Point mutations in a minibinder designed against a LarC family nickel insertion protein

The target was a LarC family nickel insertion protein from a Nitrospirota bacterium, possibly one domain of it.

Target sequence: MMIETNIDDMNPQYYEHIIDLLFETGSLDAYLTPIIMKKGRPGVKLSVLSPLSLVEMISAIILRETTTIGIRMYPVDRIKLARGITEVETRYGTIRIKVVKHGTEIRITPEYDDCLKAARKHDVPLTDVDETSREATRALDLETLF

Starting binder sequence: NNNELIYFNTLKIDGYEFDFKIRKKDDYYKLLAWFAGPGYYTLVYVLIIDKDGNVKEESDLERLSEDQLKEIEKEIDYMKEIIKKEQ

Predicted complex (target, then binder):
């Protein structure tokens, strides 16, 4: 369920707390969209993706923690891509690779923390570790995802 | 469980890189062609040939330019010859 409200009269410094609270409660996503409201007033749209079981609780949090007097909601469907983690061996050590499958496409992303540790250990630029790790993925058995 | 990479070649076709691989499995060979993009790979072609040389699976190539198709098909034909020598 997507739950939304438009806000133009609240101190922006409170949004970090509100978004943190929504995630802690079990929201699948929470974000702000800048908007222009009536009379040309700048505002934000708060958007919260809720599990069906949590809609009442999440709605209560929004009404309690914001200045809004009304919220709207509508059902949504989600498509989630298949995900995995693999490893490559490089001259900088073993780097984990996040893998995402979408049909015939395989997206690869070296794990940032592994790259950062290796870059610091070997005193090389982070971009060198990233590029080397990406090149090493060419020899991987990517077909095991099929 | 055998999964030996017995062939790997990269061709640059119209400025794009394509990776060609043969994996030797326990009971079959798997031929793959991948488009190698920035941060991703797209599977362009799959061919599975059993130990007796019979085609068990073959994907259709996506529409490519005629020049790209010609070069890719030439490489696939070469890879099929490699498999024949393995058998």
């Amino acid at each position: 369920m997507m739950i939304e409200t438009n806000i133009d009269d609240m101190n922006p410094q409170y949004y970090e707390h509100i978004i943190d609270l929504l995630f802690e409660t079990g929201s699948l996503d929470a974000y702000l969209t800048p908007i222009i409201m009536k009379k040309g007033r700048p505002g934000v749209k708060l958007s919260v993706l809720s599990p069906l079981s949590l809609v009442e609780m999440i709605s209560a949090i929004i009404l309690r923690e914001t200045t809004t007097i009304g919220i709207r909601m509508y059902p949504v469907d989600r498509i989630k891509l298949a995900r995995g983690i693999t490893e490559v061996e490089t001259r900088y050590g073993t780097i984990r690779i996040k893998v995402v499958k979408h049909g015939t496409e395989i997206r690869i992303t070296p794990e940032y923390d592994d790259c950062l540790k290796a870059a610091r250990k070997h005193d090389v630029p982070l971009t060198d570790v990233d590029e080397t790790s990406r090149e090493a993925t060419r020899a991987l058995d990517l077909e095991t995802l099929f | 469980n055998n999964n030996e990479l017995i062939y790997f070649n990269t061709l640059k076709i119209d400025g794009y890189e394509f990776d060609f691989k043969i994996r030797k499995k326990d009971d079959y060979y798997k031929l793959l062609a991948w488009f190698a993009g920035p941060g991703y790979y797209t599977l362009v072609y799959v061919l599975i040939i059993d130990k007796d040389g019979n085609v068990k699976e073959e994907s259709d190539l996506e529409r490519l330019s005629e020049d790209q198709l010609k070069e890719i098909e030439k490489e696939i034909d070469y890879m099929k010859e490699i498999i024949k020598k393995e058998q």

All structures and binding outcomes here are computed predictions, with no affinity measurements behind them.

The first mutant, Ala36Gly with Tyr41Phe, underperformed the parent sequence by a wide margin in silico. No reliable complex was predicted. In the parent, Ala36 in the binder's third strand only grazed target Arg138, while Tyr41 in the fourth lay against target Ile108, Thr137, Arg138 and Leu142 and hydrogen-bonded to Thr137 and the Arg138 backbone. Losing the hydroxyl or loosening the strand with glycine could each have been responsible.

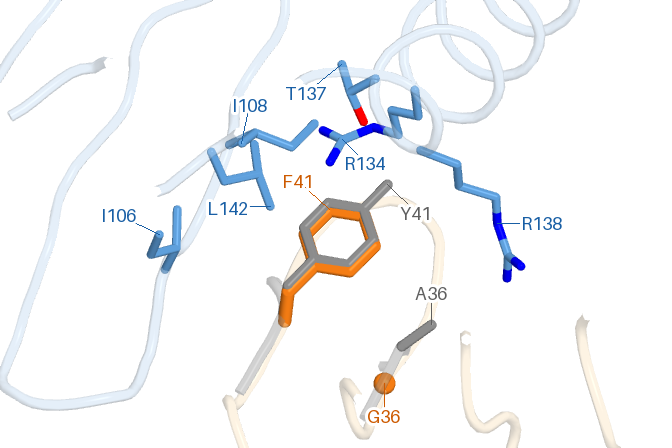
Tyr41Phe and Ala36Gly near target Ile106, Ile108, Arg134, Thr137, Arg138 and Leu142, with old side chains gray, new ones orange and target residues blue. In every panel, a dashed line is a polar contact in that particular model; the text counts only contacts that most of the models share.

With Asp19Glu, in the binder's second strand, computed binding went down. Glutamate kept the salt bridge to target Arg138 and added packing against it, but binder Tyr41 lost its contacts with Arg138 and its packing on Thr137. The longer acid may have disturbed how the arginine sat beside the tyrosine.

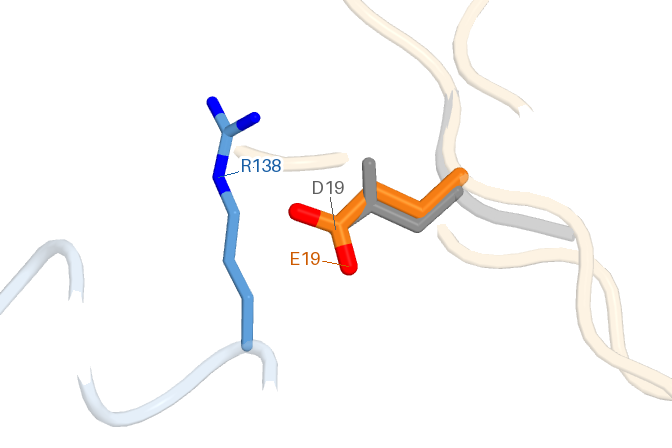
Asp19Glu beside target Arg138.

Leu43Lys, in the fourth strand, left computed binding essentially unchanged, and was not retained. The backbone hydrogen bond to target Thr104 persisted, and lysine added a salt bridge to target Glu143. The contacts did not explain why this brought no gain.

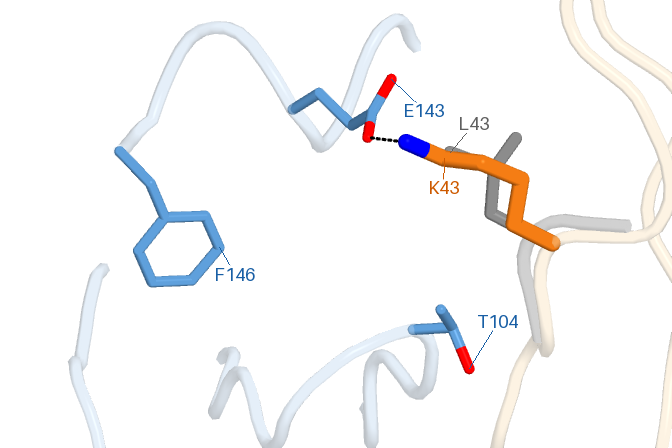
Leu43Lys with target Thr104, Glu143 and Phe146.

The mutant combining Glu17Trp and Tyr40Ile came out far behind in the prediction. It yielded no dependable binding geometry. In the parent sequence, binder Glu17 formed a salt bridge with target Arg138, and Tyr40 rested on Glu105 and Arg107 of the target strand. A charge partner and a broad aromatic surface were removed together, so their effects could not be separated.

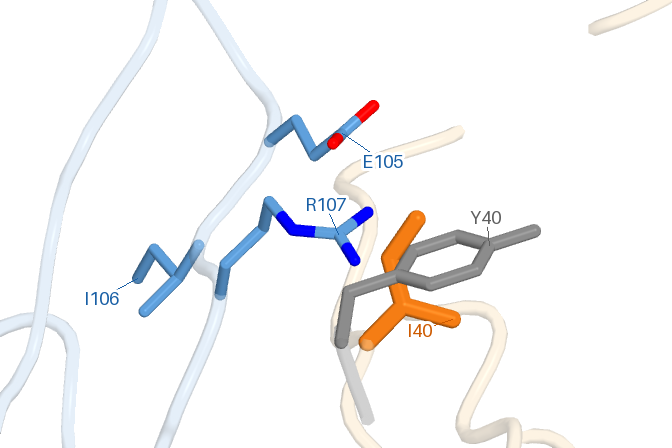
Tyr40Ile with target Glu105, Ile106 and Arg107.

Asp19His with Gly39Lys underperformed in silico. Lys39, in a binder loop, preserved glycine's backbone hydrogen bond to target Ile108. His19 touched target Arg138 without replacing the salt bridge, and binder Tyr41 again lost its hold on that arginine. The resemblance to Asp19Glu suggested position 19 as a cause, although Lys39 was not tested alone.

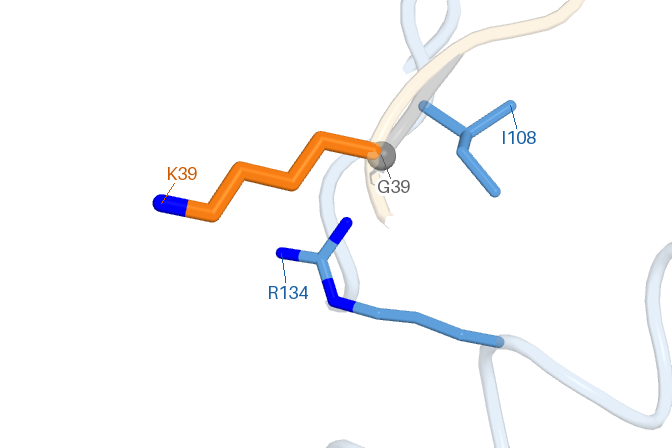
Gly39Lys with target Ile108 and Arg134.

For Tyr41Asp, computed binding fell sharply. The complex could not be modelled with confidence. Tyrosine had bridged the target's strand and helix, and a short, charged side chain was probably unable to cover Ile108 and Leu142 or to tolerate such nonpolar surroundings.

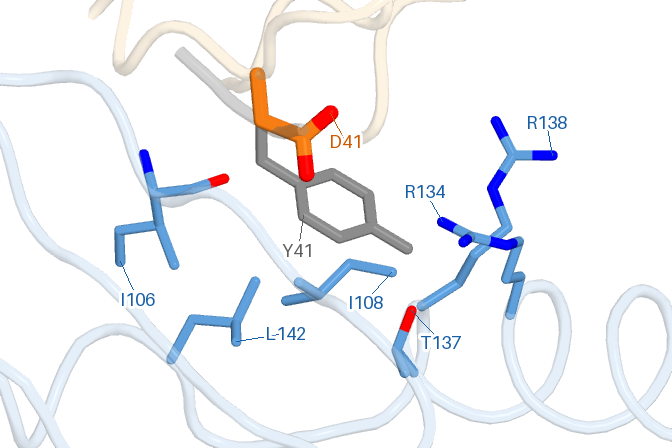
Tyr41Asp, laid onto the earlier design's pose, with target Ile106, Ile108, Arg134, Thr137, Arg138 and Leu142.

Lys21Arg together with Lys30Tyr finished far behind the parent sequence in the prediction. No trustworthy pose emerged. Lys21, in the binder's second strand, had hydrogen-bonded to the backbone of target Arg138 and Leu140, whereas Lys30, in the third, only brushed target Glu143. Arginine's wider tip may have fitted those backbone oxygens poorly, but the charge lost at position 30 could also have mattered.

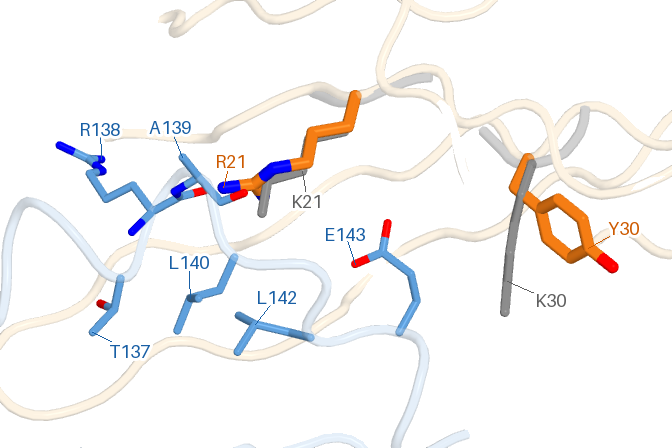
Lys21Arg and Lys30Tyr, laid onto the earlier design's pose, with target Thr137, Arg138, Ala139, Leu140, Leu142 and Glu143.

The Tyr40Leu mutant underperformed heavily in silico. Like the mutant containing Ile40, it had no credible docked structure. Target Glu105 and Arg107 present long, charged side chains, which a shorter, wholly nonpolar residue presumably suited less well than tyrosine.

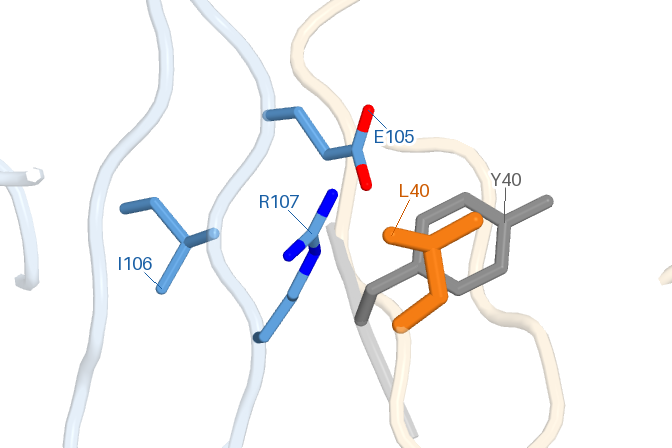
Tyr40Leu with target Glu105, Ile106 and Arg107.

With Val46Lys, computed binding went up, and this mutant became the parent sequence. Valine, in the binder's fourth strand, had made no lasting target contact, while lysine reached target Glu143, packing against it and forming a salt bridge. Binder Lys30 also gained a salt bridge to target Asp141. Added positive charge appeared to suit this acidic patch when supplied from this position.

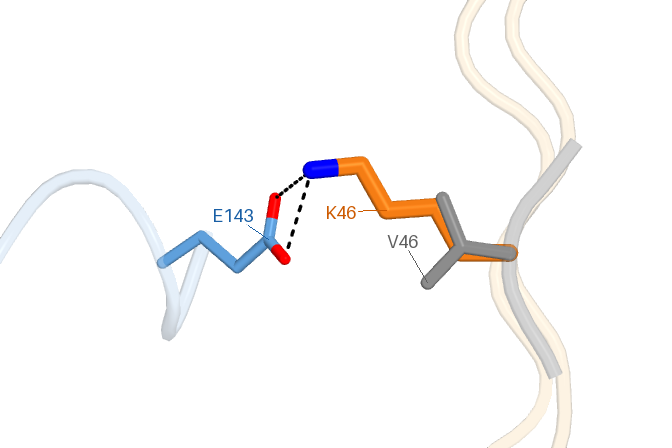
Val46Lys beside target Glu143.

Arg23Phe with Ala36Val came out ahead in the prediction, and both mutations were carried forward. In the binder's second strand, Arg23 had formed a salt bridge with target Asp141 and a hydrogen bond to the Ala139 backbone; phenylalanine instead lay against loop residues Leu140 and Asp141. Val36, like alanine, scarcely met target Arg138. Elsewhere, binder Leu5 gained packing on target Ala139 and Thr10 a hydrogen bond to Arg138, while binder Asn3, Leu32 and Trp34 lost contacts. Either the new packing or valine's preference for strands may have helped.

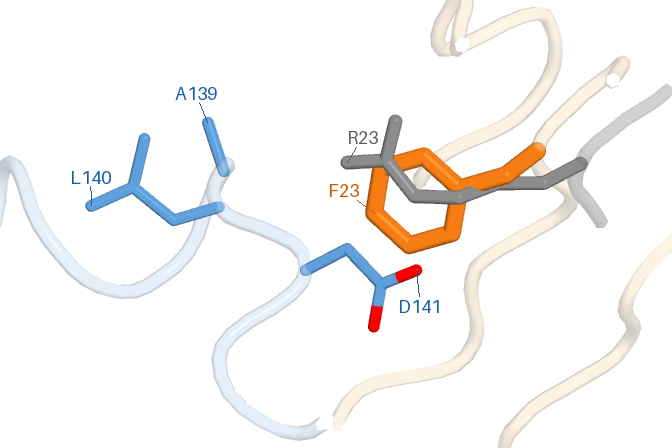
Arg23Phe with target Ala139, Leu140 and Asp141.

Leu11Lys with Leu61Tyr performed on a par with the parent sequence in silico, and neither was kept. Binder positions 11, in the first strand, and 61, in a loop, made no persistent target contact before or after mutation, which probably explained their tolerance.

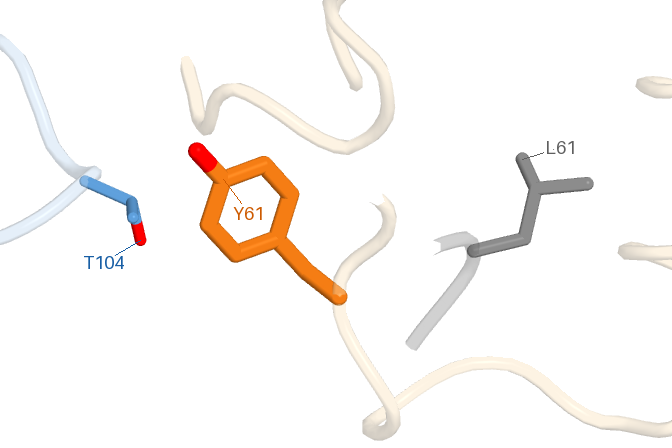
Leu61Tyr near target Thr104, with the old binder laid onto the new pose.

Computed binding dropped steeply for Phe23Tyr with Tyr41Leu. Tyr23 gained hydrogen bonds to the backbone of target Ala139, Leu140 and Asp141, but ceased to pack on Leu140. Leu41 kept its backbone pairing with target Ile106 and its packing on Ile108, yet lost Arg138, Leu142 and the hydrogen bond to Thr137. Losing the link to the target helix seemed the likelier cause, though this was not isolated.

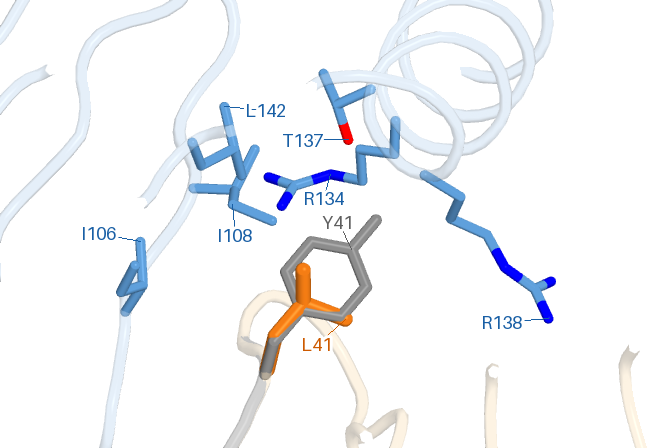
Tyr41Leu with target Ile106, Ile108, Arg134, Thr137, Arg138 and Leu142.

Leu32Ile with Tyr41Trp came out behind in the prediction. Position 32, in the binder's third strand, stayed at the fringe of the interface near target Glu143. Tryptophan maintained the packing on target Ile108, Arg138 and Leu142 but made no hydrogen bond to Thr137. This suggested that aromatic bulk supplied only part of tyrosine's contribution, although Ile32 may have shared in the decline.

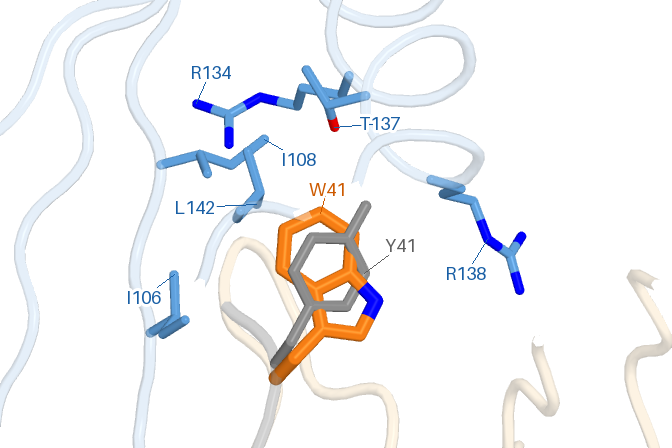
Tyr41Trp with target Ile106, Ile108, Arg134, Thr137, Arg138 and Leu142.

The mutant carrying Leu32Thr and Tyr40Arg outperformed the parent sequence in silico and replaced it. Arg40 still lay across target Glu105 and Arg107 and added a salt bridge to Glu105, while Thr32 remained marginal. Binder Lys21 gained packing on target Ala139 and Trp34 on Glu143, whereas Thr42 and Lys46 lost some packing. A long side chain with a polar tip, shared by tyrosine and arginine but not leucine or isoleucine, plausibly suited position 40, but a contribution from Thr32 could not be excluded.

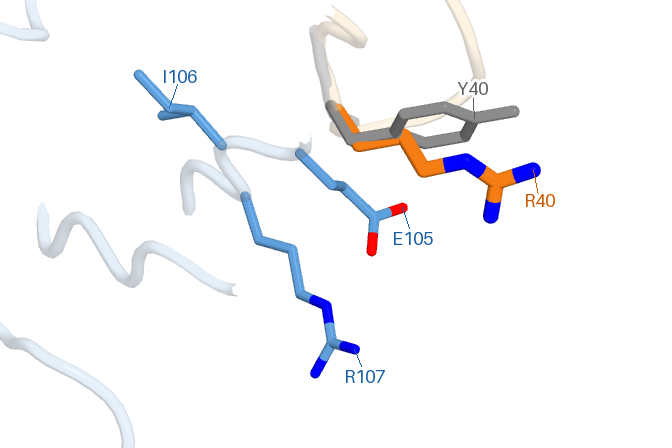
Tyr40Arg with target Glu105, Ile106 and Arg107.

Asn3Lys made no appreciable difference to computed binding and was set aside. By this stage Asn3, in the binder's N-terminal loop, was only just touching target Asp141, and lysine formed no stable contact, so little was apparently at stake.

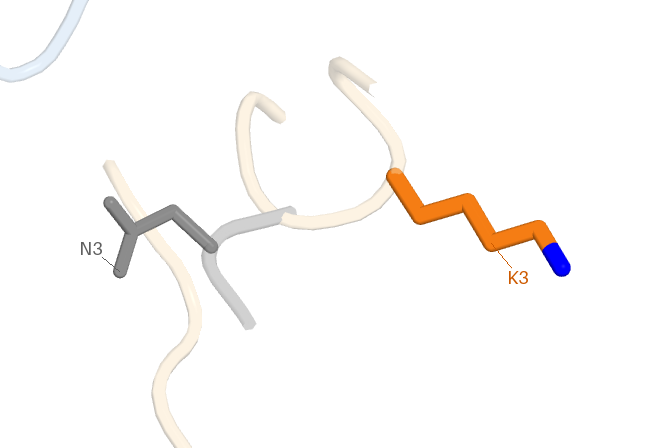
Asn3Lys, with the old binder laid onto the new pose and no target residue close enough to be drawn.

The reversion Phe23Arg came out level in the prediction, and the parent sequence kept phenylalanine. Arginine gave up packing on target Leu140 but recovered the hydrogen bond to the Ala139 backbone, and binder Asn3 again hydrogen-bonded to target Asp141. Polar and nonpolar contacts seemed interchangeable here, which cautioned against crediting the earlier gain to Phe23 alone.

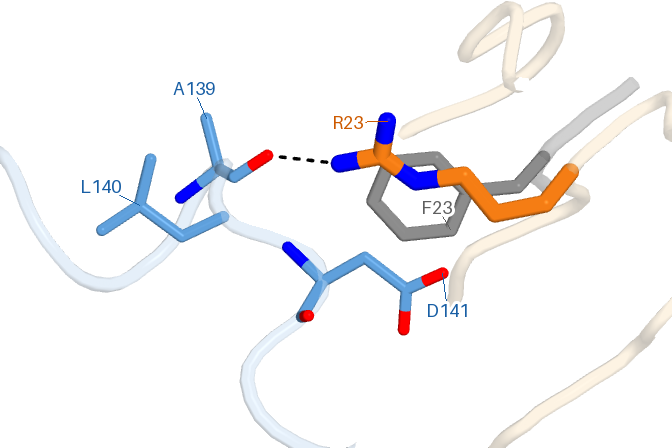
Phe23Arg with target Ala139, Leu140 and Asp141.

Asp19Gln with Lys21Val underperformed severely in silico. Neutral Gln19 touched target Arg138 but could not form the salt bridge. Val21 barely reached target Ala139 and lacked lysine's hydrogen bonds to the Arg138 and Leu140 backbone. Both mutations removed polar anchors at the end of the target helix, and either could have driven the loss.

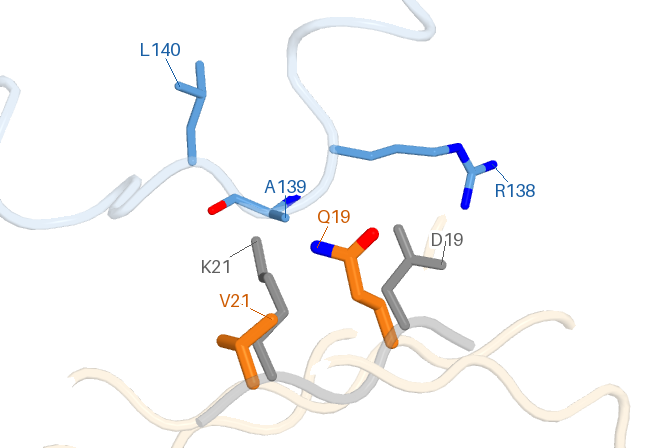
Lys21Val and Asp19Gln with target Arg138, Ala139 and Leu140.

With Lys21Tyr, computed binding went down. Tyrosine packed on target Arg138 and hydrogen-bonded to its backbone, but lost the bond to Leu140. Binder Leu5, Phe8 and Phe23 also lost packing on target Ala139, Arg138 and Leu140, respectively. Lysine's slim chain and compact charged tip probably served these backbone oxygens better, without crowding neighboring side chains.

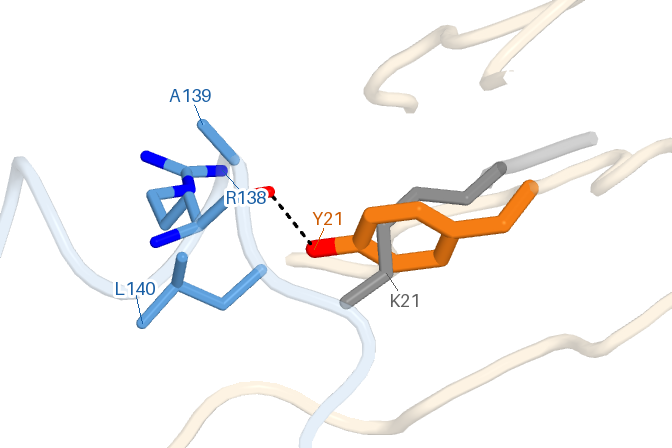
Lys21Tyr with target Arg138, Ala139 and Leu140.

The best design overall carried Arg23Phe, Leu32Thr, Ala36Val, Tyr40Arg and Val46Lys. It far outperformed the starting design in silico, and its interface was predicted with confidence.

Final binder sequence: NNNELIYFNTLKIDGYEFDFKIFKKDDYYKLTAWFVGPGRYTLVYKLIIDKDGNVKEESDLERLSEDQLKEIEKEIDYMKEIIKKEQ

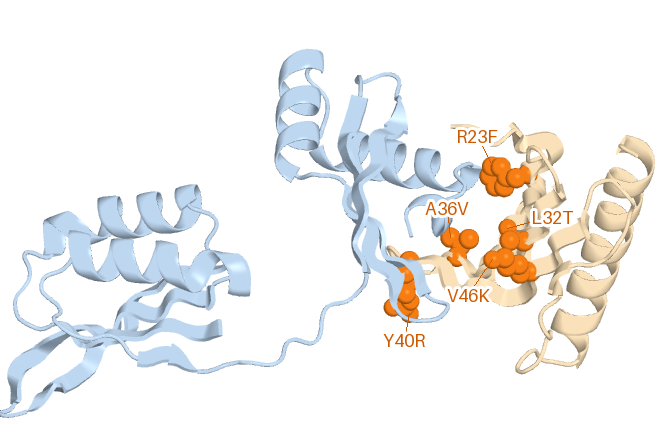
The whole final complex, with the target pale blue, the binder pale orange and side chains that differ from the start shown as orange spheres.

Overall, the predictions favored a binder that paired its backbone, at positions 39, 41 and 43, with target Ile108, Ile106 and Thr104, and that gripped the neighboring helix. They favored tyrosine at binder position 41, covering target Ile108, Arg138 and Leu142 while hydrogen-bonding to Thr137. They also favored Glu17 and the short Asp19 opposite target Arg138, and Lys21 against the backbone at the helix end. Binder lysines at 25, 30 and 46 complemented target Asp141 and Glu143, and position 40 did best with a long, polar-tipped residue, notably arginine, facing target Glu105. Position 23 accepted phenylalanine or arginine.

The predictions argued against replacing binder Tyr41, Asp19 or Lys21, and against branched aliphatic residues at position 40, although several of these mutations were tested only in pairs. Extra positive charge was not favored everywhere, since lysine raised computed binding at position 46 but not at 3 or 43.